Redesigning a nanobody against bacterial ribosomal protein uL6

The target is bacterial large ribosomal subunit protein uL6: MSRIGKLAIKLGDKTKAVIAGEQVNFEGPKGKLSVKLPGKVKVEIKDGQMTVQREDDSREARSLHGLTRTILANAAKGVSTGFEKKLDIRGVGFRAEVKGKAIHFSLGFSHPVVFNLPEGVTAEVDKAPRNEDSLPTVGLTLRSSDKEALGATAVNIRSLRPPEPYKGKGIKYAEERIRRKEGKTGTT

The starting binder is a nanobody: QVQLVESGGGLVQAGGSLRLSCAASGFTFKRYIMHWYRQAPGKEREWVAAIISNPGNTHYADSVKGRFTISRDNAKNTVYLQMNSLKPEDTAVYYCNVIVRRRDGSLGEYWGQGTQVTVSA

Modelled complex:
Amino acid sequence: MSRIGKLAIKLGDKTKAVIAGEQVNFEGPKGKLSVKLPGKVKVEIKDGQMTVQREDDSREARSLHGLTRTILANAAKGVSTGFEKKLDIRGVGFRAEVKGKAIHFSLGFSHPVVFNLPEGVTAEVDKAPRNEDSLPTVGLTLRSSDKEALGATAVNIRSLRPPEPYKGKGIKYAEERIRRKEGKTGTT
Amino acid sequence: QVQLVESGGGLVQAGGSLRLSCAASGFTFKRYIMHWYRQAPGKEREWVAAIISNPGNTHYADSVKGRFTISRDNAKNTVYLQMNSLKPEDTAVYYCNVIVRRRDGSLGEYWGQGTQVTVSA
Repeated sequence: MSRIGKLAIKLGDKTKAVIAGEQVNFEGPKGKLSVKLPGKVKVEIKDGQMTVQREDDSREARSLHGLTRTILANAAKGVSTGFEKKLDIRGVGFRAEVKGKAIHFSLGFSHPVVFNLPEGVTAEVDKAPRNEDSLPTVGLTLRSSDKEALGATAVNIRSLRPPEPYKGKGIKYAEERIRRKEGKTGTT
Repeated sequence: QVQLVESGGGLVQAGGSLRLSCAASGFTFKRYIMHWYRQAPGKEREWVAAIISNPGNTHYADSVKGRFTISRDNAKNTVYLQMNSLKPEDTAVYYCNVIVRRRDGSLGEYWGQGTQVTVSA
């Protein structure tokens, strides 16, 4: 069924990948990443393409083959074009401000919440606030060449004030659909 | 497999202190914000505290600010809640919580089994 592990990873003209011992080092316009290789897999780079091959047909090798190909493909894309994740900050008086390598949030607590961005992750607050479902909404865009760091950062920011189930007040992924319970009652 | 195990609850007189611990496993602990929640009998579970990093990146519910201190030891994969100046209103089951990104990109929310804190007058 899946051919993902056998598919070549196309490296762009400005993206370089070098096998160094048990890791692959990527460099491109959006940054640098290193990926540690597990056992049971080999990587070959030829003619601007990267392929992942397993050393045997064991279940472990087959699992690592597909996972490793995915991680390497993400690294190649991350340093080439980058990744982004958009969050919606929903609520009256909720705000975010990027100050250096930190985001200063107002999330309805009696004090601001300061979130220090990890290395390689940047943030930008959208300038055009919105109203969605009768809630003021502020957009926040996170960017990184490192998909794992980006994903963890997005989860952490969301967990500062997760969306509540009635009006969806809180921080959500922009694409996330909030399951609303008893929204017809009008409670918040 | 993500696991959270709370300990350190007990019975204490008002004005006393307790220290809760939560041992975590099955995820990259240092990468994620850790939370404490509590649930009093007949009430909804409420957020108590969160820690992003030691020492100055911690956040508290207004009802516990100044009395409770959250901390973490990333080498031991453990988060703590030091509870001072305890009041009968602090009586609850205390839960450790984390939200992590799974490999498929979905959110995983995990809870411990809880530890009982009872504060007598």

The site on the target spans a helical stretch from Lys147 to Leu160, a strand from Val113 to Asn116, the adjoining loop from Phe109 to Pro112, and nearby Pro162 and Tyr173. The nanobody's CDR1 and CDR3 loops face mainly the helix, CDR2 meets the strand, and framework residues reach the loop. Numbering runs sequentially along each chain and follows no antibody scheme.

All structures here are computed, so every effect on binding is a prediction rather than a measurement. Each variant is built on the best design so far, called the current lead, and judged against it.

Variant 1. Tyr32Ile and Leu107Asn change two binder loops at once. Tyr32, in CDR1, rests against the target's Ala152 and Val155, while Leu107, in CDR3, lies against Val155, Arg158 and Tyr173. The pair is expected to weaken binding greatly, and the starting design remains the lead. The variant has no reliable modelled placement on the target. Both substitutions alter nonpolar contact around Val155, but this comparison cannot divide the blame.

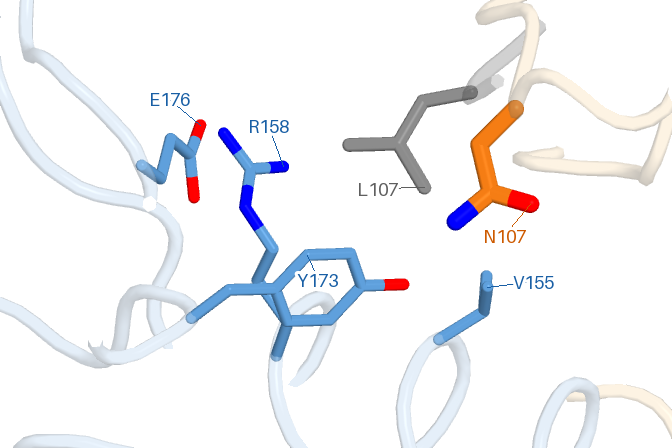
Leu107Asn, overlaid on the earlier design's pose near Val155, Arg158 and Tyr173, with the old side chain gray, the new one orange and target residues blue. In every panel, a dashed line is a polar contact in that particular model; the text goes by what most predictions agree on, which may be fewer bonds.

Variant 2. His35Leu replaces a CDR1 histidine that both touches and hydrogen-bonds to the target's Ser159. In a word, the predicted result is worse, and the substitution is dropped. Leucine only grazes Ser159. Its side chain cannot form hydrogen bonds, so the likely cost is leaving the serine hydroxyl without its partner.

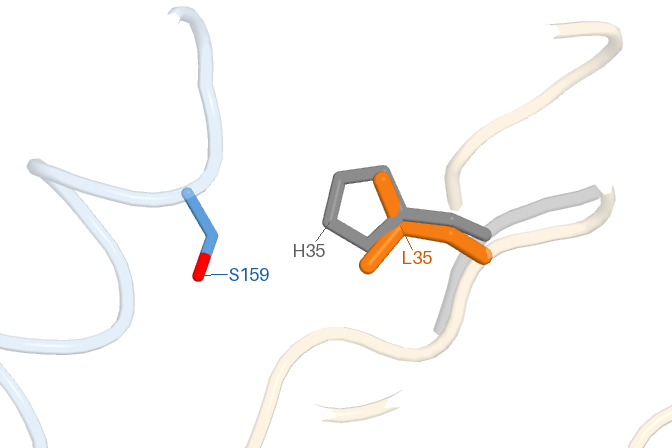
His35Leu beside the target's Ser159.

Variant 3. Arg31Val and Tyr32Met alter neighbors in CDR1. Arg31 forms a salt bridge with the target's Glu148, touches Ala152 and hydrogen-bonds through its backbone to Asn156; Tyr32 covers Ala152 and Val155. The predicted effect on binding, judged against the current lead, is a large reduction, so neither is kept. No trustworthy pose emerges. Losing the charge, the aromatic ring or both could be responsible.

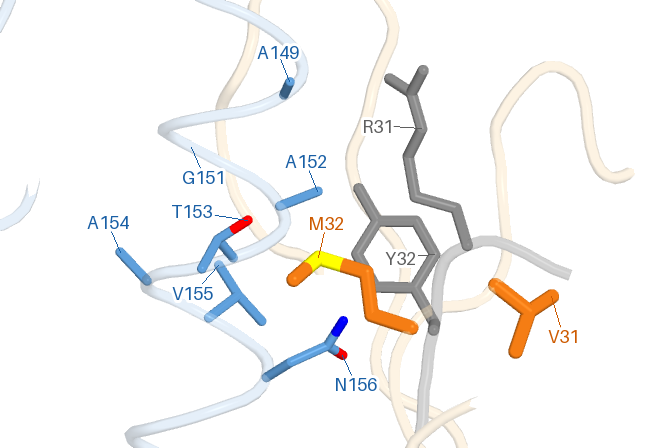
Arg31Val and Tyr32Met, overlaid on the earlier design's pose near the target's Ala152, Val155 and Asn156.

Variant 4. Asn57Ile changes a CDR2 residue that hydrogen-bonds to the backbone of the target's Val114. It is expected to leave binding about as it is, and the lead does not change. Isoleucine leans against Val114 instead. Either the new nonpolar contact offsets the lost hydrogen bond, or neither contributes much.

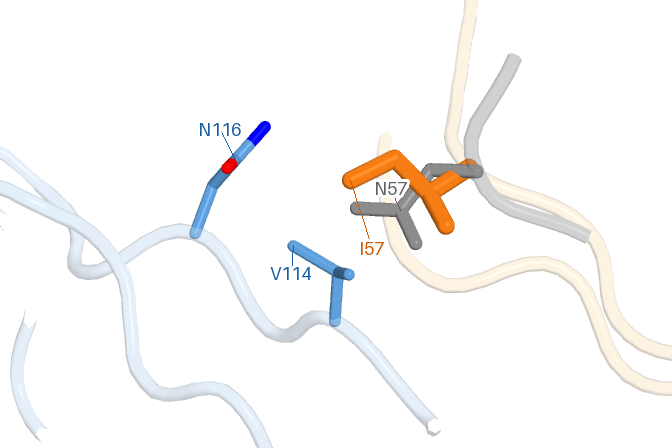
Asn57Ile near the target's Val114 and Asn116.

Variant 5. Tyr32Ile now appears alone, replacing the ring that lies over the target's Ala152 and Val155. The prediction, in brief, is much worse, and tyrosine stays. Again the binder cannot be placed with confidence. A short, branched side chain probably cannot cover the helix as a flat ring does. This substitution is enough to account for variant 1, which leaves the effect of Leu107Asn unknown.

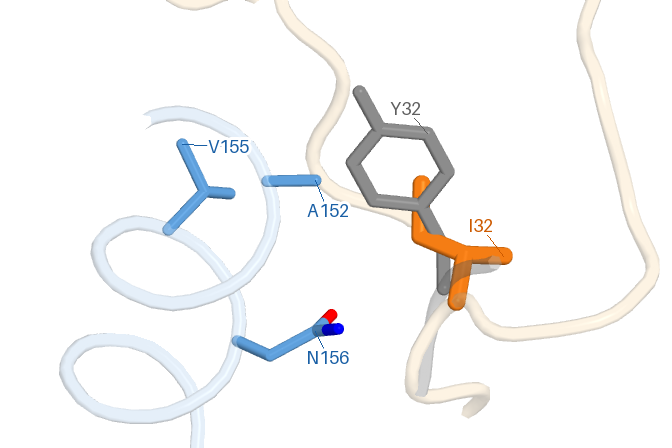
Tyr32Ile, overlaid on the earlier design's pose near the target's Ala152, Val155 and Asn156.

Variant 6. Tyr32Arg puts a long, positively charged side chain in place of the same ring over the target's Ala152 and Val155. The modelled effect is a steep drop in binding, and it is set aside. The pose is too uncertain to read contacts from. Arginine has ample reach, but its flexibility and charge seem a poor match for this nonpolar patch.

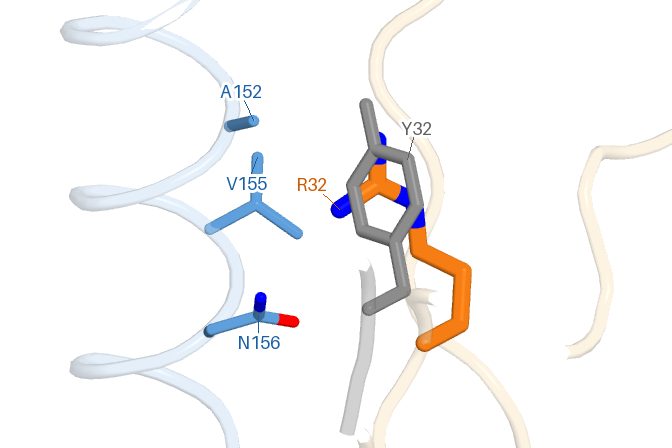
Tyr32Arg with the target's Ala152, Val155 and Asn156.

Variant 7. Tyr32Leu offers the target's Ala152 and Val155 another aliphatic side chain in place of tyrosine. It is expected to weaken binding severely, so the lead stands. No dependable pose is found. With isoleucine, arginine and leucine each failing alone, hydrophobicity or length appears insufficient. The ring may matter for covering the helix, for supporting CDR1 itself, or both.

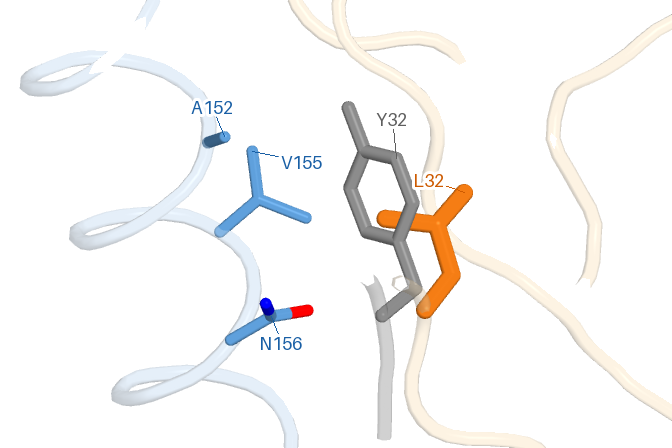
Tyr32Leu with the target's Ala152, Val155 and Asn156.

Variant 8. Arg103Pro changes a CDR3 residue that only brushes the target's Leu67. The one-word forecast is better, and this variant becomes the current lead. Proline makes no persistent contact with the target, so contacts do not explain the gain. Because its ring restricts the backbone, it may help hold CDR3 in a suitable shape.

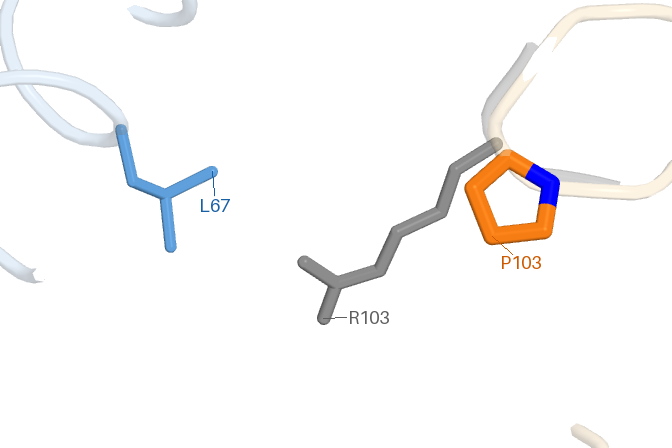
Arg103Pro near the target's Leu67.

Variant 9. Leu107Phe enlarges the CDR3 side chain that nestles against the target's Val155, Arg158 and Tyr173. Relative to the current lead, the predicted effect is a large reduction in binding, and leucine is retained. Phenylalanine just skims Val155 and Tyr173 and loses Arg158. The bigger residue thus makes less contact, suggesting that a rigid ring cannot settle where leucine fits.

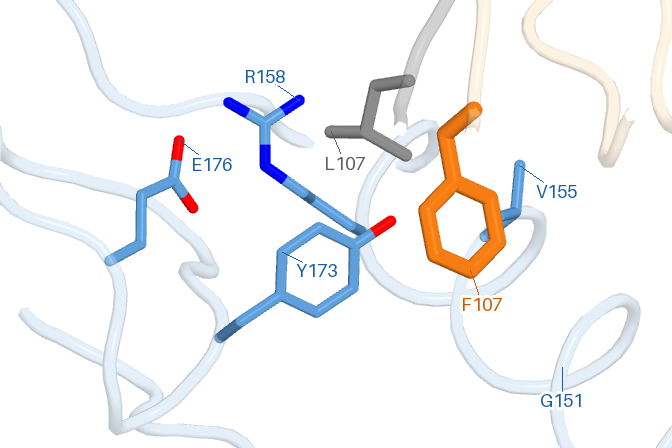
Leu107Phe among the target's Val155, Arg158 and Tyr173.

Variant 10. Ser53Pro alters a CDR2 residue with no lasting target contact. It is expected to improve binding, and it joins Arg103Pro in the current lead. Proline lightly touches the target's Asn156, which seems too little to explain the gain. As in variant 8, a stiffer loop is a plausible reason, here perhaps steadying the binder's neighboring Ile52.

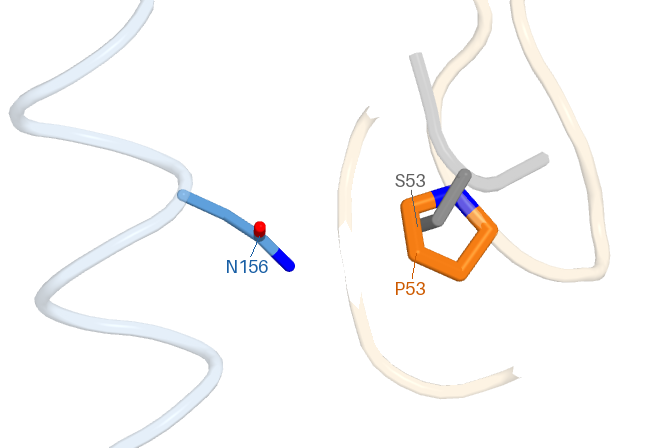
Ser53Pro near the target's Asn156.

Variant 11. Ile33Arg replaces a CDR1 residue that sits against the target's Phe115, Asn156 and Leu160, with a backbone hydrogen bond to Asn156. Summed up, the prediction is far worse, and the lead is unchanged. The variant finds no convincing position on the target. Phe115 and Leu160 form a hydrophobic surface between strand and helix, where burying a long, charged side chain is probably costly.

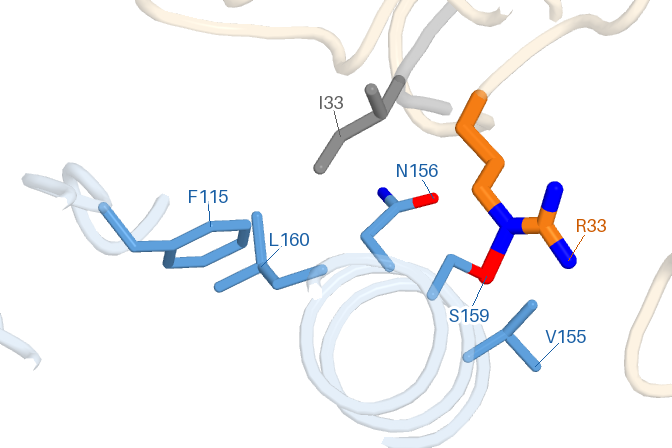
Ile33Arg among the target's Phe115, Asn156 and Leu160.

Variant 12. Ile52Arg and Asn57Tyr both lie in CDR2. In the current lead, Ile52 contacts the target's Phe115, and Asn57 hydrogen-bonds to Asn116. Their computed effect is a sharp reduction in binding, and both are discarded. There is no reliable pose to inspect. A charge beside Phe115 is a reasonable suspect, but although position 57 tolerates isoleucine, the bulkier tyrosine could also interfere.

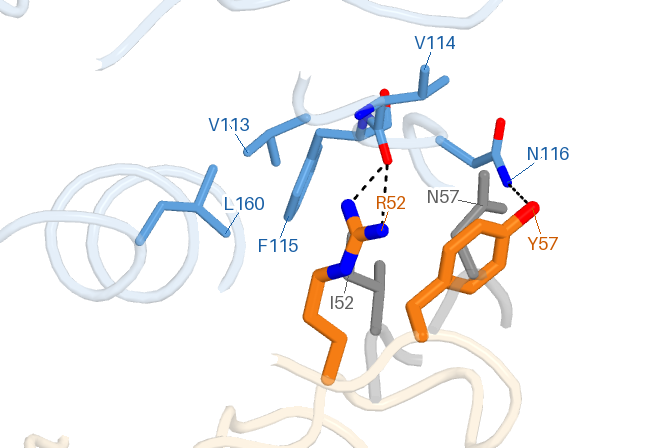
Ile52Arg and Asn57Tyr near the target's Val114, Phe115 and Asn116.

Variant 13. Tyr32Pro and Ile33Ser replace the CDR1 residues that together cover the target's Ala152, Val155, Phe115 and Leu160, with Ile33 also bonding through its backbone to Asn156. They are expected to weaken binding greatly and are not carried forward. The binder's placement is again uncertain. Both remove nonpolar bulk, and proline may also distort the loop, but their shares cannot be separated.

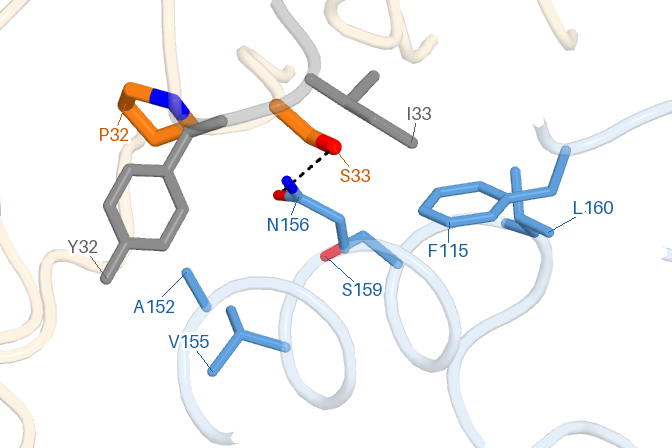
Tyr32Pro and Ile33Ser near the target's Phe115, Ala152, Val155, Asn156 and Leu160.

Variant 14. Arg31Leu removes a positive charge from CDR1. In the current lead, Arg31 touches the target's Glu148 and Ala152, without the starting salt bridge, and its backbone hydrogen-bonds to Asn156. The predicted verdict is much worse, so arginine stays. Leucine keeps all these contacts, which therefore do not explain the loss. Longer-range attraction between arginine and the target's acidic Glu148 and Asp146 is one possibility.

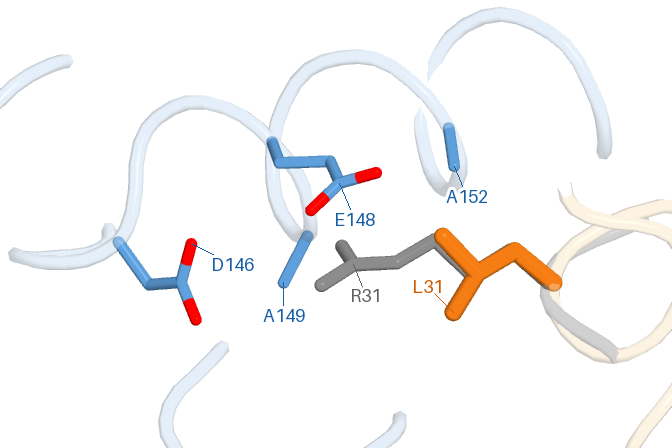
Arg31Leu near the target's Asp146, Glu148 and Ala152.

Variant 15. Ile99Leu and Arg101His both change CDR3. Ile99 lies against the target's Val155 and Ser159, while Arg101 contacts Gly151 and Val155 and sits close to the like-charged Lys147. The predicted effect on binding is an improvement, and both enter the current lead. Leu99 keeps Ser159 and His101 keeps Gly151, though neither retains Val155. Histidine is mostly neutral, so relief of repulsion from Lys147 may outweigh the lost contact, but neither substitution can be credited alone.

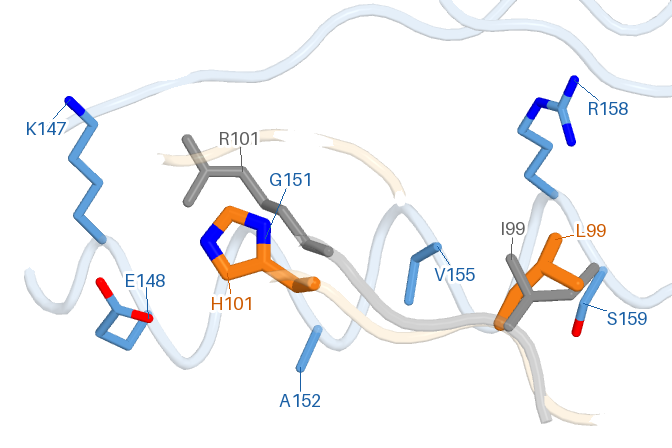
Ile99Leu and Arg101His near the target's Lys147, Gly151, Val155 and Ser159.

Variant 16. Arg31Leu is paired with Ile52Leu. Arg31 now touches the target's Ala152 and keeps its backbone bond to Asn156, while Ile52 rests on Phe115 and Leu160. The pair is expected to weaken binding, and the lead holds. Leu31 preserves those contacts and adds Glu148, but Leu52 reaches only Phe115. Elsewhere, the binder's Ile33 loses Phe115, Leu99 loses Ser159, and Asp62 loses its hydrogen bond to Ser110, suggesting a shift across the interface. Arg31Leu is unfavorable alone on the previous lead, so Ile52Leu need not be the cause.

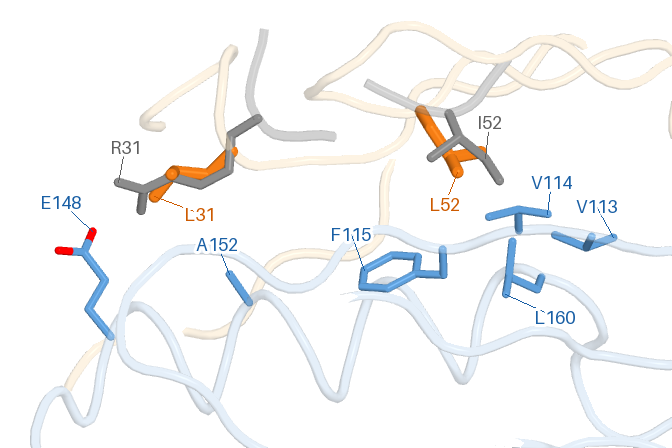
Arg31Leu and Ile52Leu near the target's Phe115, Glu148, Ala152 and Leu160.

The best design overall is variant 15, carrying Ser53Pro, Ile99Leu, Arg101His and Arg103Pro. It is predicted to bind far better than the starting nanobody, with a confidently modelled interface.

Its sequence is: QVQLVESGGGLVQAGGSLRLSCAASGFTFKRYIMHWYRQAPGKEREWVAAIIPNPGNTHYADSVKGRFTISRDNAKNTVYLQMNSLKPEDTAVYYCNVLVHRPDGSLGEYWGQGTQVTVSA

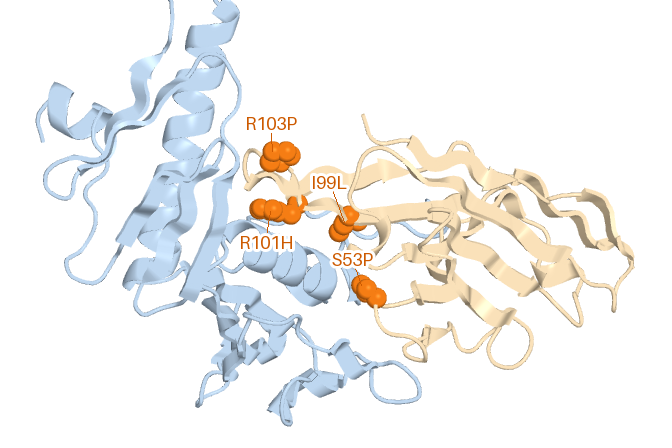
The whole final complex, with the target pale blue, the binder pale orange and side chains that differ from the start shown as orange spheres.

Against this target, the predictions favor a binder anchored by CDR1: arginine at 31 near the acidic end of the helix, tyrosine at 32 over Ala152, isoleucine at 33 against Phe115 and Leu160, and histidine at 35 to hydrogen-bond with Ser159. The binder's Ile52 adds to the hydrophobic cover, and its Leu107 suits the space beside Val155. Position 57 accepts either asparagine or isoleucine. The binder's Trp47, His59, Asp62 and Lys65 contact the target between Phe109 and Val113, though their importance is untested.

The predicted gains come from prolines at binder positions 53 and 103, which make little or no contact, and from Leu99 together with His101, a pairing that removes a positive charge near the target's Lys147. The predictions argue against leucine at 31 or 35, aliphatic or charged replacements for Tyr32, arginine in the hydrophobic contact at 33, and phenylalanine's extra bulk at 107.